Nanobody variants against a Methanosarcinales thioredoxin-like protein

The target is a thioredoxin-like fold domain-containing protein from Methanosarcinales, possibly just one domain of the full protein.

Target sequence: MPKVTLVHADWCRLCPAASKLWKSLQSEYEFEYEEVDIDTEKGQELAGKHSIMGVPTTIIDDEVIYVGVPEKDEAVSMLS

Starting nanobody: DVQLVESGGGLVQPGGSLRLSCAASGFTLRDYAMGWFRQAPGKEREFIGTIVAEGGRTWYAVSEKGRFTISRDNSKNTLYLQMNSLRPEDTAVYYCARSDEEENIANAAYWGQGTLVTVSS

Here is the predicted structure of the unmutated complex.
Amino acid sequence: MPKVTLVHADWCRLCPAASKLWKSLQSEYEFEYEEVDIDTEKGQELAGKHSIMGVPTTIIDDEVIYVGVPEKDEAVSMLS
Amino acid sequence: DVQLVESGGGLVQPGGSLRLSCAASGFTLRDYAMGWFRQAPGKEREFIGTIVAEGGRTWYAVSEKGRFTISRDNSKNTLYLQMNSLRPEDTAVYYCARSDEEENIANAAYWGQGTLVTVSS
Repeated sequence: MPKVTLVHADWCRLCPAASKLWKSLQSEYEFEYEEVDIDTEKGQELAGKHSIMGVPTTIIDDEVIYVGVPEKDEAVSMLS
Repeated sequence: DVQLVESGGGLVQPGGSLRLSCAASGFTLRDYAMGWFRQAPGKEREFIGTIVAEGGRTWYAVSEKGRFTISRDNSKNTLYLQMNSLRPEDTAVYYCARSDEEENIANAAYWGQGTLVTVSS
């Protein structure tokens, strides 16, 4: 079962759209989901480890898979 | 119309410090995500860090480990990279870049020509 981590921030204008997309997919697909605020200690560790270049950023199974807000079809394909 | 011009590179001894500048024209620097990158000879371009538009928040690739600081001076429309405790491995051409986005430098659309930093004893 894949683990999806959304790296986000409250000052991030596009992050609510990414959050809404992933949360809506949980009703249709099985995956673990968490959101990590980039301004927290954990968020900063992830940003450094993965060389994150912005928010929102999607990490799946410890790999950066997408930067920005994916379309639904793109997000579903990332779960395979 | 959009231009980024890096300056401040040069020869510096290990352990030294250097401040790079990126003069921006054709746009208001604080309205976009900006970043610093570098490319050593024979290597792929490497992300150093970014500063986002609103609030001026920054973060860095882990390899820098507190040695580099990004800042901006909005009155001069200029981005800076302060580099401390320089090592021979920091030898590279340094580039500033601008995104079309406010919070994300991953798809940078505009790049400067670069400034060479050589760290050698």

The site consists mostly of target loops, around Trp11 to Arg13, Ile38 to Asp39 and Ser51 to Val55, bordered by helices and by Val67 on a strand. The nanobody meets it with its framework and two binding loops, CDR2 and CDR3. Numbering is sequential along each chain, and every change is to the binder. All structures and binding outcomes here are computed, not measured.

Trial 1. Binder Trp59 lies against target Trp11, Ile38, Ala47 and Gly54 and hydrogen-bonds to the Ile52 backbone, while binder Asn104 and Ile105 touch target Gly54 and Met53, respectively. Does a variant with Trp59→Phe, Asn104→Tyr and Ile105→Trp bind more tightly than the start? Prediction: no, less tightly. It has no reliable modelled pose. Phenylalanine lacks tryptophan's hydrogen-bonding ring NH, though any of the three changes could be responsible.

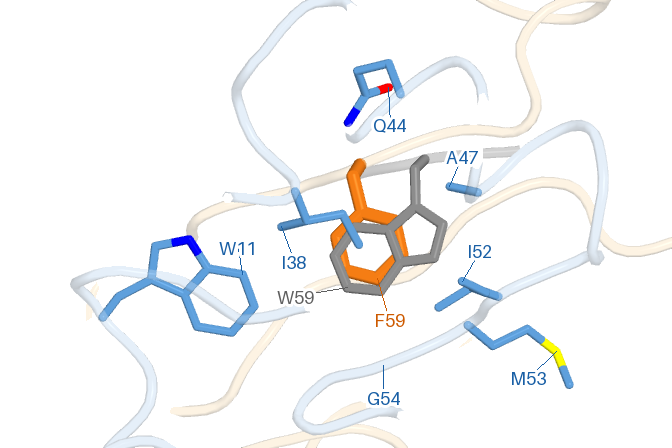
Trp59→Phe, with the old side chain in gray, the new in orange, and target residues including Trp11, Ile38 and Ile52 in blue. Here and below, any dashes link polar atoms that lie close in one sampled model; the description keeps to bonds found in a majority of the models.

Trial 2. Binder Thr50 and Thr58 only graze target Met53 and Gln44, respectively, whereas Ile105 holds Met53 through packing and a backbone hydrogen bond. Is combining Thr50→Ile, Thr58→Gln and Ile105→Tyr neutral for binding? Prediction: no, it's detrimental. The new contacts are uncertain. Three larger side chains may crowd the interface, but their effects cannot be separated.

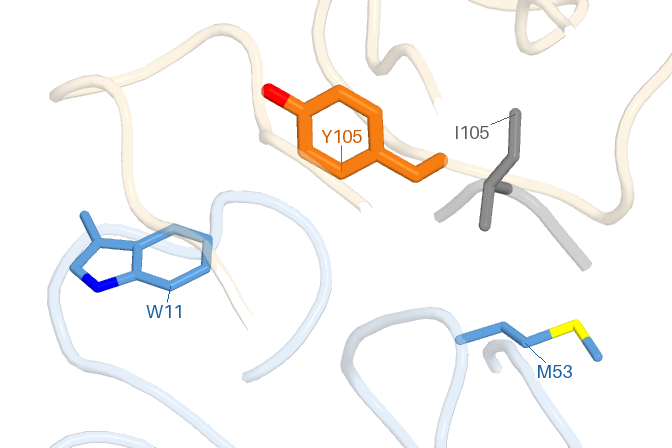
Ile105→Tyr, laid onto the earlier pose, beside target Trp11 and Met53.

Trial 3. Trp59→Ile, Asn104→Ser and Ile105→Val shrink three residues that meet the target's Ile52 to Gly54 stretch. Keep or toss, binding-wise? Prediction: toss; binding worsens. No dependable pose emerges. Smaller side chains may leave gaps against this loop.

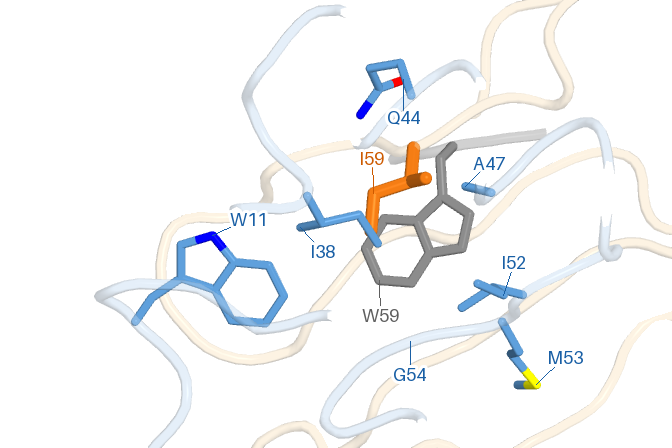
Trp59→Ile among target residues including Trp11, Ile38 and Ile52.

Trial 4. Binder Arg57 rests on target Trp11 and forms a salt bridge with Asp39, Trp59 sits against Trp11 and Ile38, and Ala106 touches target Met53 and Val67. Is a variant with Arg57→His, Trp59→Asn and Ala106→Val worse at binding than the start? Prediction: yes, worse. Its placement is unresolved. Losing the broad Trp59 ring is a plausible cause, shared with trials 1 and 3, but it is not isolated.

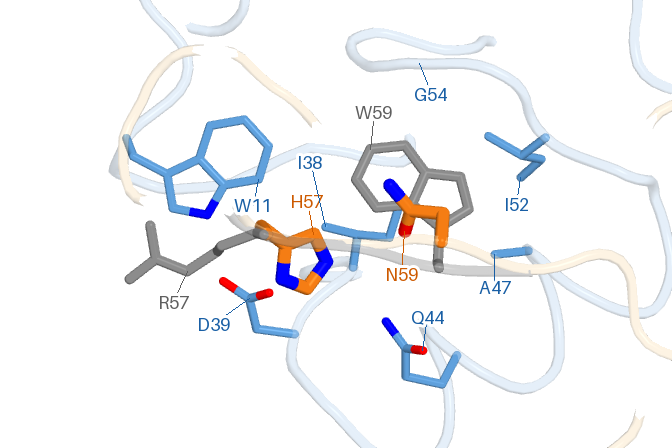
Trp59→Asn and Arg57→His, laid onto the earlier pose, near target Trp11, Ile38 and Asp39.

Trial 5. Arg57→Tyr alone replaces the CDR2 residue that contacts target Trp11 and Asp39. Does this variant bind more tightly than the start? Prediction: yes, more tightly. Tyr57 loses the salt bridge but stays against Trp11, suggesting that contact between aromatic rings can outweigh a charge pair here. This becomes the best design so far.

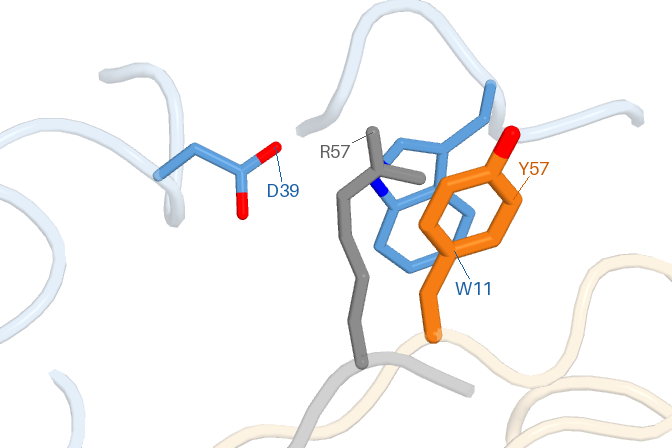
Arg57→Tyr with target Trp11 and Asp39.

Trial 6. In CDR3, Asn104 sits against target Gly54. Is Asn104→Met a neutral change for binding? Prediction: no, it's strongly detrimental relative to the best design so far. The variant cannot be placed with confidence. Glycine has no side chain, so its partner comes close to the target backbone, perhaps too close to accommodate the longer methionine.

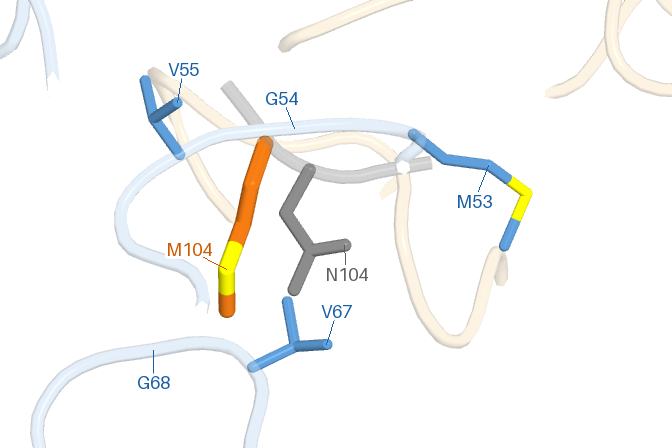
Asn104→Met near target Met53, Gly54, Val55 and Val67.

Trial 7. Binder Ile105 presses against target Met53, and their backbones share a hydrogen bond. Ile105→Thr: keep or toss? Prediction: toss; binding worsens sharply. No trustworthy contacts are available. Threonine can still make a backbone bond, so the likely cost is putting a smaller, polar side chain against nonpolar methionine.

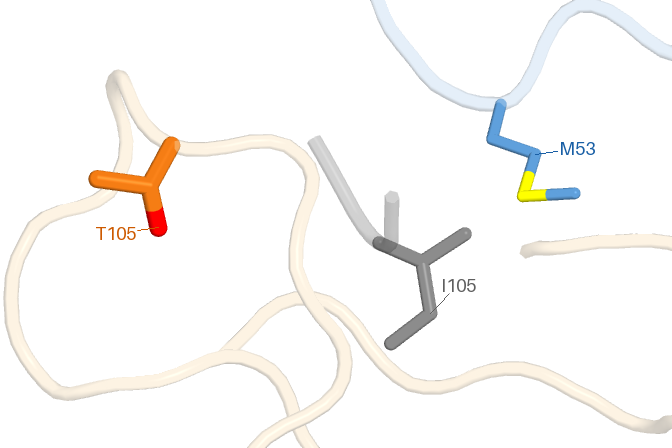
Ile105→Thr, laid onto the earlier pose, beside target Met53.

Trial 8. In the best design so far, Trp59 contacts target Trp11, Ile38 and Ile52 to Gly54, while Asn104 meets target Gly54 and Ala106 meets target Met53. Is a variant with Trp59→Leu, Asn104→Phe and Ala106→Val worse at binding? Prediction: yes, far worse. Its pose is unclear. All three replacements are hydrophobic, which suggests that oiliness cannot substitute for shape and hydrogen bonding.

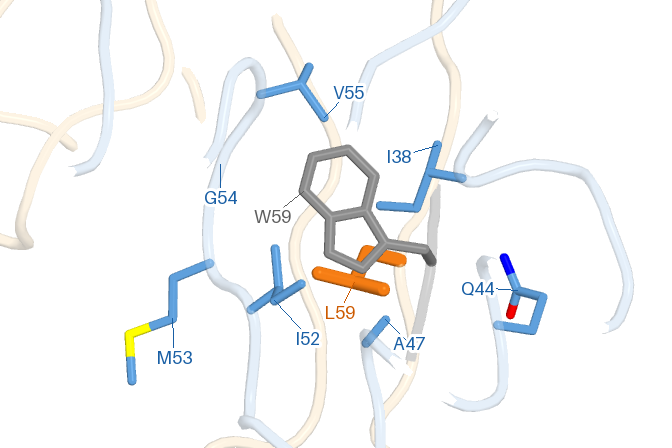
Trp59→Leu, laid onto the earlier pose, near target Ile38, Ile52, Met53 and Gly54.

Trial 9. Ile105→Pro alters the residue whose backbone pairs with target Met53. Does this variant bind more tightly than the best design so far? Prediction: no, much less tightly. No convincing arrangement is found. Proline lacks a backbone NH and restricts the chain, so it may disrupt both the pairing and the shape of CDR3.

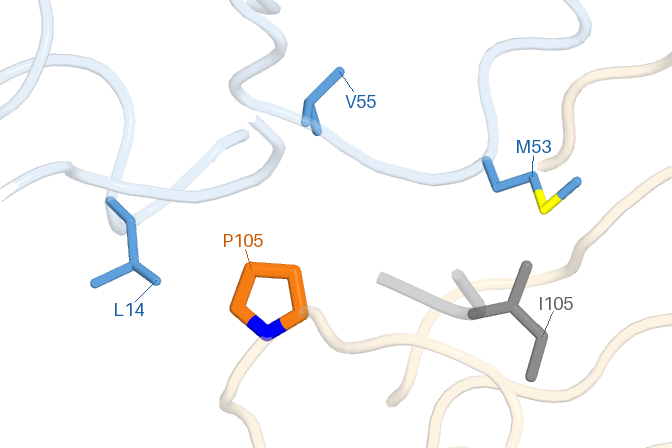
Ile105→Pro, laid onto the earlier pose, with target Leu14, Met53 and Val55.

Trial 10. Binder Glu103 touches target Trp11 and Cys12 and hydrogen-bonds to the backbones of Arg13 and Val55. Is Glu103→Trp neutral as far as binding goes? Prediction: yes, about neutral. Trp103 lies against Trp11, Arg13 and Leu14 and keeps the Val55 bond, but loses the Arg13 bond and the Cys12 contact. Gains and losses may cancel, and the change is not carried forward.

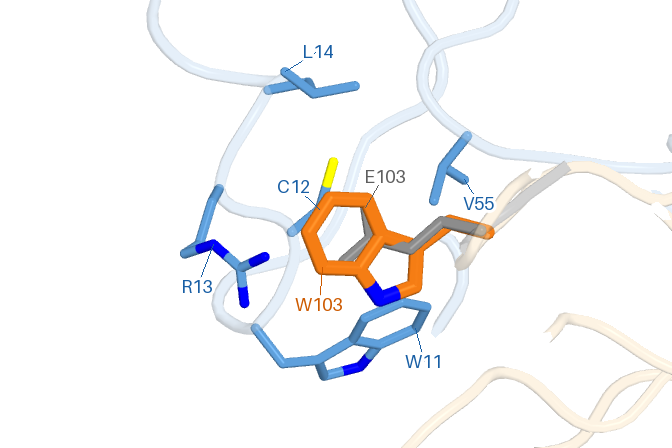
Glu103→Trp with target Trp11, Cys12, Arg13, Leu14 and Val55.

Trial 11. Asn104→Phe puts an aromatic ring where a small amide meets target Gly54. Keep or toss, binding-wise? Prediction: toss; binding worsens greatly. There is no firm pose to inspect. As with methionine, the position may lack room, or the loop may need asparagine's polar group.

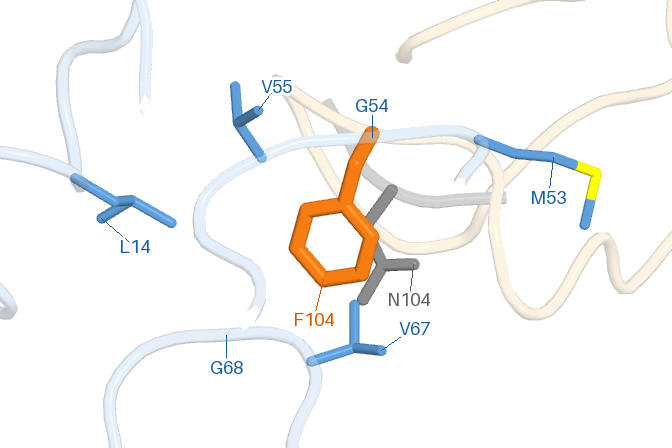
Asn104→Phe near target Leu14, Gly54, Val55 and Val67.

Trial 12. Asn107, in CDR3, makes no lasting contact with the target. Is the Asn107→Tyr variant worse at binding than the best design so far? Prediction: yes, worse. Its position on the target is uncertain, and contacts do not explain the result. An indirect effect on loop shape is possible.

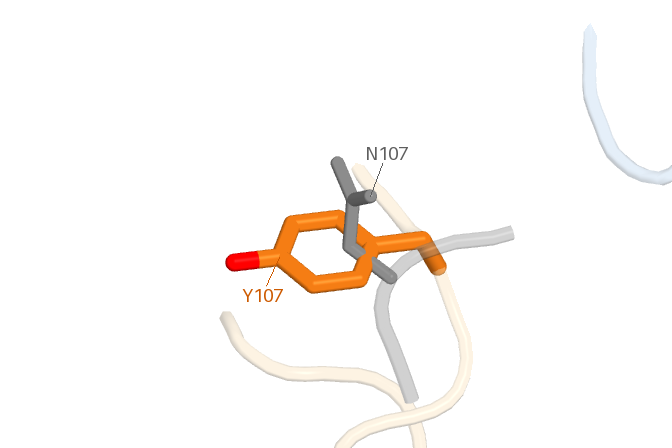
Asn107→Tyr, laid onto the earlier pose, with no target residue close enough to draw.

Trial 13. Binder Glu54 has no steady target partner, Tyr57 leans on target Trp11, and Ile105 pairs with target Met53. Does a variant with Glu54→Gln, Tyr57→His and Ile105→Tyr bind more tightly than the best design so far? Prediction: yes, more tightly. Gln54 remains free, His57 keeps the Trp11 contact, and Tyr105 trades Met53 for target Gly54 and Val67. The pose shifts, bringing binder Phe37, Phe47 and Thr50 against target Ser51, Ala47 and Met53, respectively. Meanwhile Phe47 leaves Met53, binder Glu103 leaves Trp11, and binder Glu102 loses its salt bridge to target Arg13. Since Tyr105 also appears in trial 2, its effect may depend on the accompanying changes. All three changes carry forward.

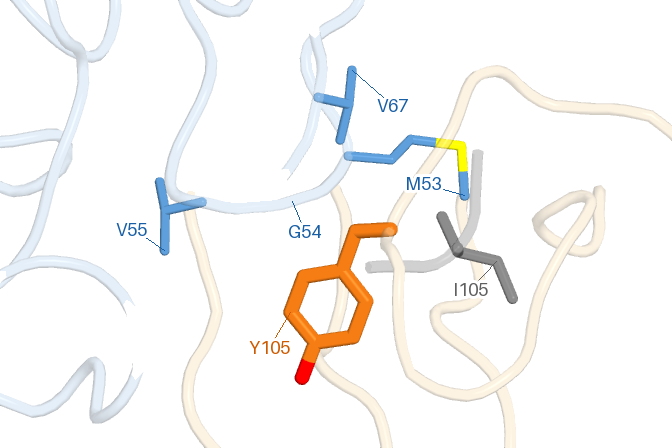
Ile105→Tyr with target Met53, Gly54, Val55 and Val67.

Trial 14. Binder Gly55, in CDR2, has no consistent contact with the target. Is Gly55→Pro neutral for binding? Prediction: no, it's detrimental, so the best design so far stands. Pro55 only brushes target Trp11, and binder Phe37 loses target Ser51. In this pose, proline may stiffen the loop without adding much contact.

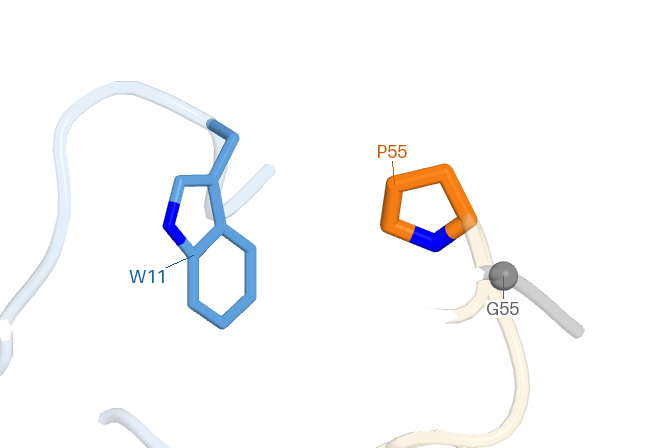
Gly55→Pro beside target Trp11.

Trial 15. Binder Gly55 is still free, His57 touches target Trp11, Glu103 now just grazes target Leu14, and Tyr105 covers target Gly54 and Val67. Gly55→Pro, His57→Arg, Glu103→Tyr and Tyr105→Ile: keep or toss? Prediction: keep; binding improves. The pose shifts again, largely restoring the starting framework contacts. Pro55 and Arg57 both meet Trp11, Arg57 bridges to target Asp39, and Ile105 pairs with target Met53. Tyr103 lies along target Trp11 to Leu14 and Val55, hydrogen-bonding to Arg13 and to the backbones of Trp11, Arg13 and Val55. Tyrosine may suit this spot by offering both a ring and a hydroxyl, although no single change can take the credit. All four carry forward.

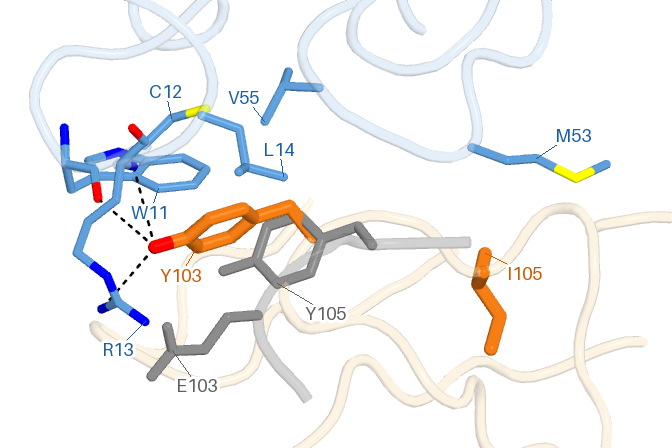
Glu103→Tyr and Tyr105→Ile, with the old binder laid onto the new pose, near target Trp11 to Leu14, Met53 and Val55.

Trial 16. Ala106→Gly removes the methyl group from a residue resting on target Met53. Is this variant worse at binding than the best design so far? Prediction: no, it's better. Gly106 scarcely reaches Met53, and binder Tyr103 loses its packing against target Arg13, so these contacts do not explain the gain. Glycine may let CDR3 settle with less strain. The change is kept.

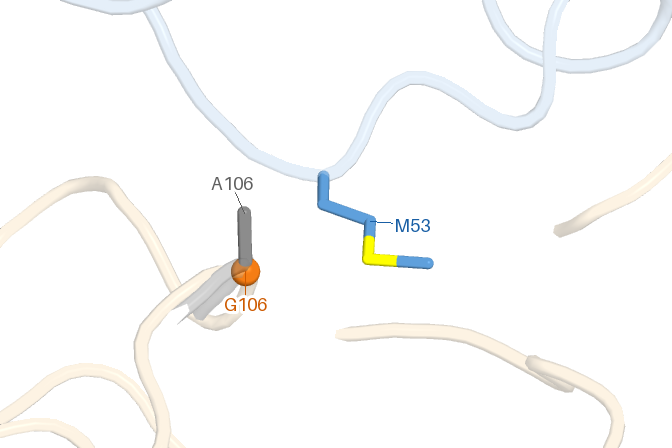
Ala106→Gly beside target Met53.

The best design overall comes from trial 16 and is predicted, with a confidently modelled interface, to bind far better than the start. Its net changes are Glu54→Gln, Gly55→Pro, Glu103→Tyr and Ala106→Gly.

Final nanobody: DVQLVESGGGLVQPGGSLRLSCAASGFTLRDYAMGWFRQAPGKEREFIGTIVAQPGRTWYAVSEKGRFTISRDNSKNTLYLQMNSLRPEDTAVYYCARSDEEYNIGNAAYWGQGTLVTVSS

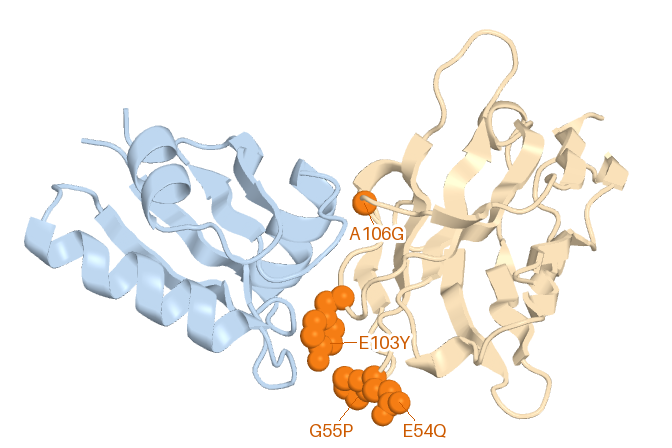
The whole final complex, with the target pale blue, the binder pale orange, and side chains that differ from the start as orange spheres.

The predictions favor a binder that surrounds target Trp11 and hydrogen-bonds to the backbone of the target's Ile52 to Val55 loop. In CDR2, Val52, Pro55, Arg57 and Trp59 gather around Trp11. Every variant replacing Trp59 fares worse, though always alongside other changes. Position 57 accepts side chains with flat groups, and tyrosine beats arginine in the only direct comparison. Pro55 is favored only in combination.

In CDR3, the predictions favor a ring with a hydrogen-bonding tip at 103, compact and polar asparagine at 104, a substantial, mostly nonpolar side chain such as isoleucine at 105, and glycine at 106. Binder Glu102 pairs with target Arg13, while framework Phe37 and Phe47 cover target Met53 and Val62 bonds to the target's Gly48 backbone. The predictions argue against large hydrophobic residues at 104, threonine or proline at 105, and tyrosine at 107.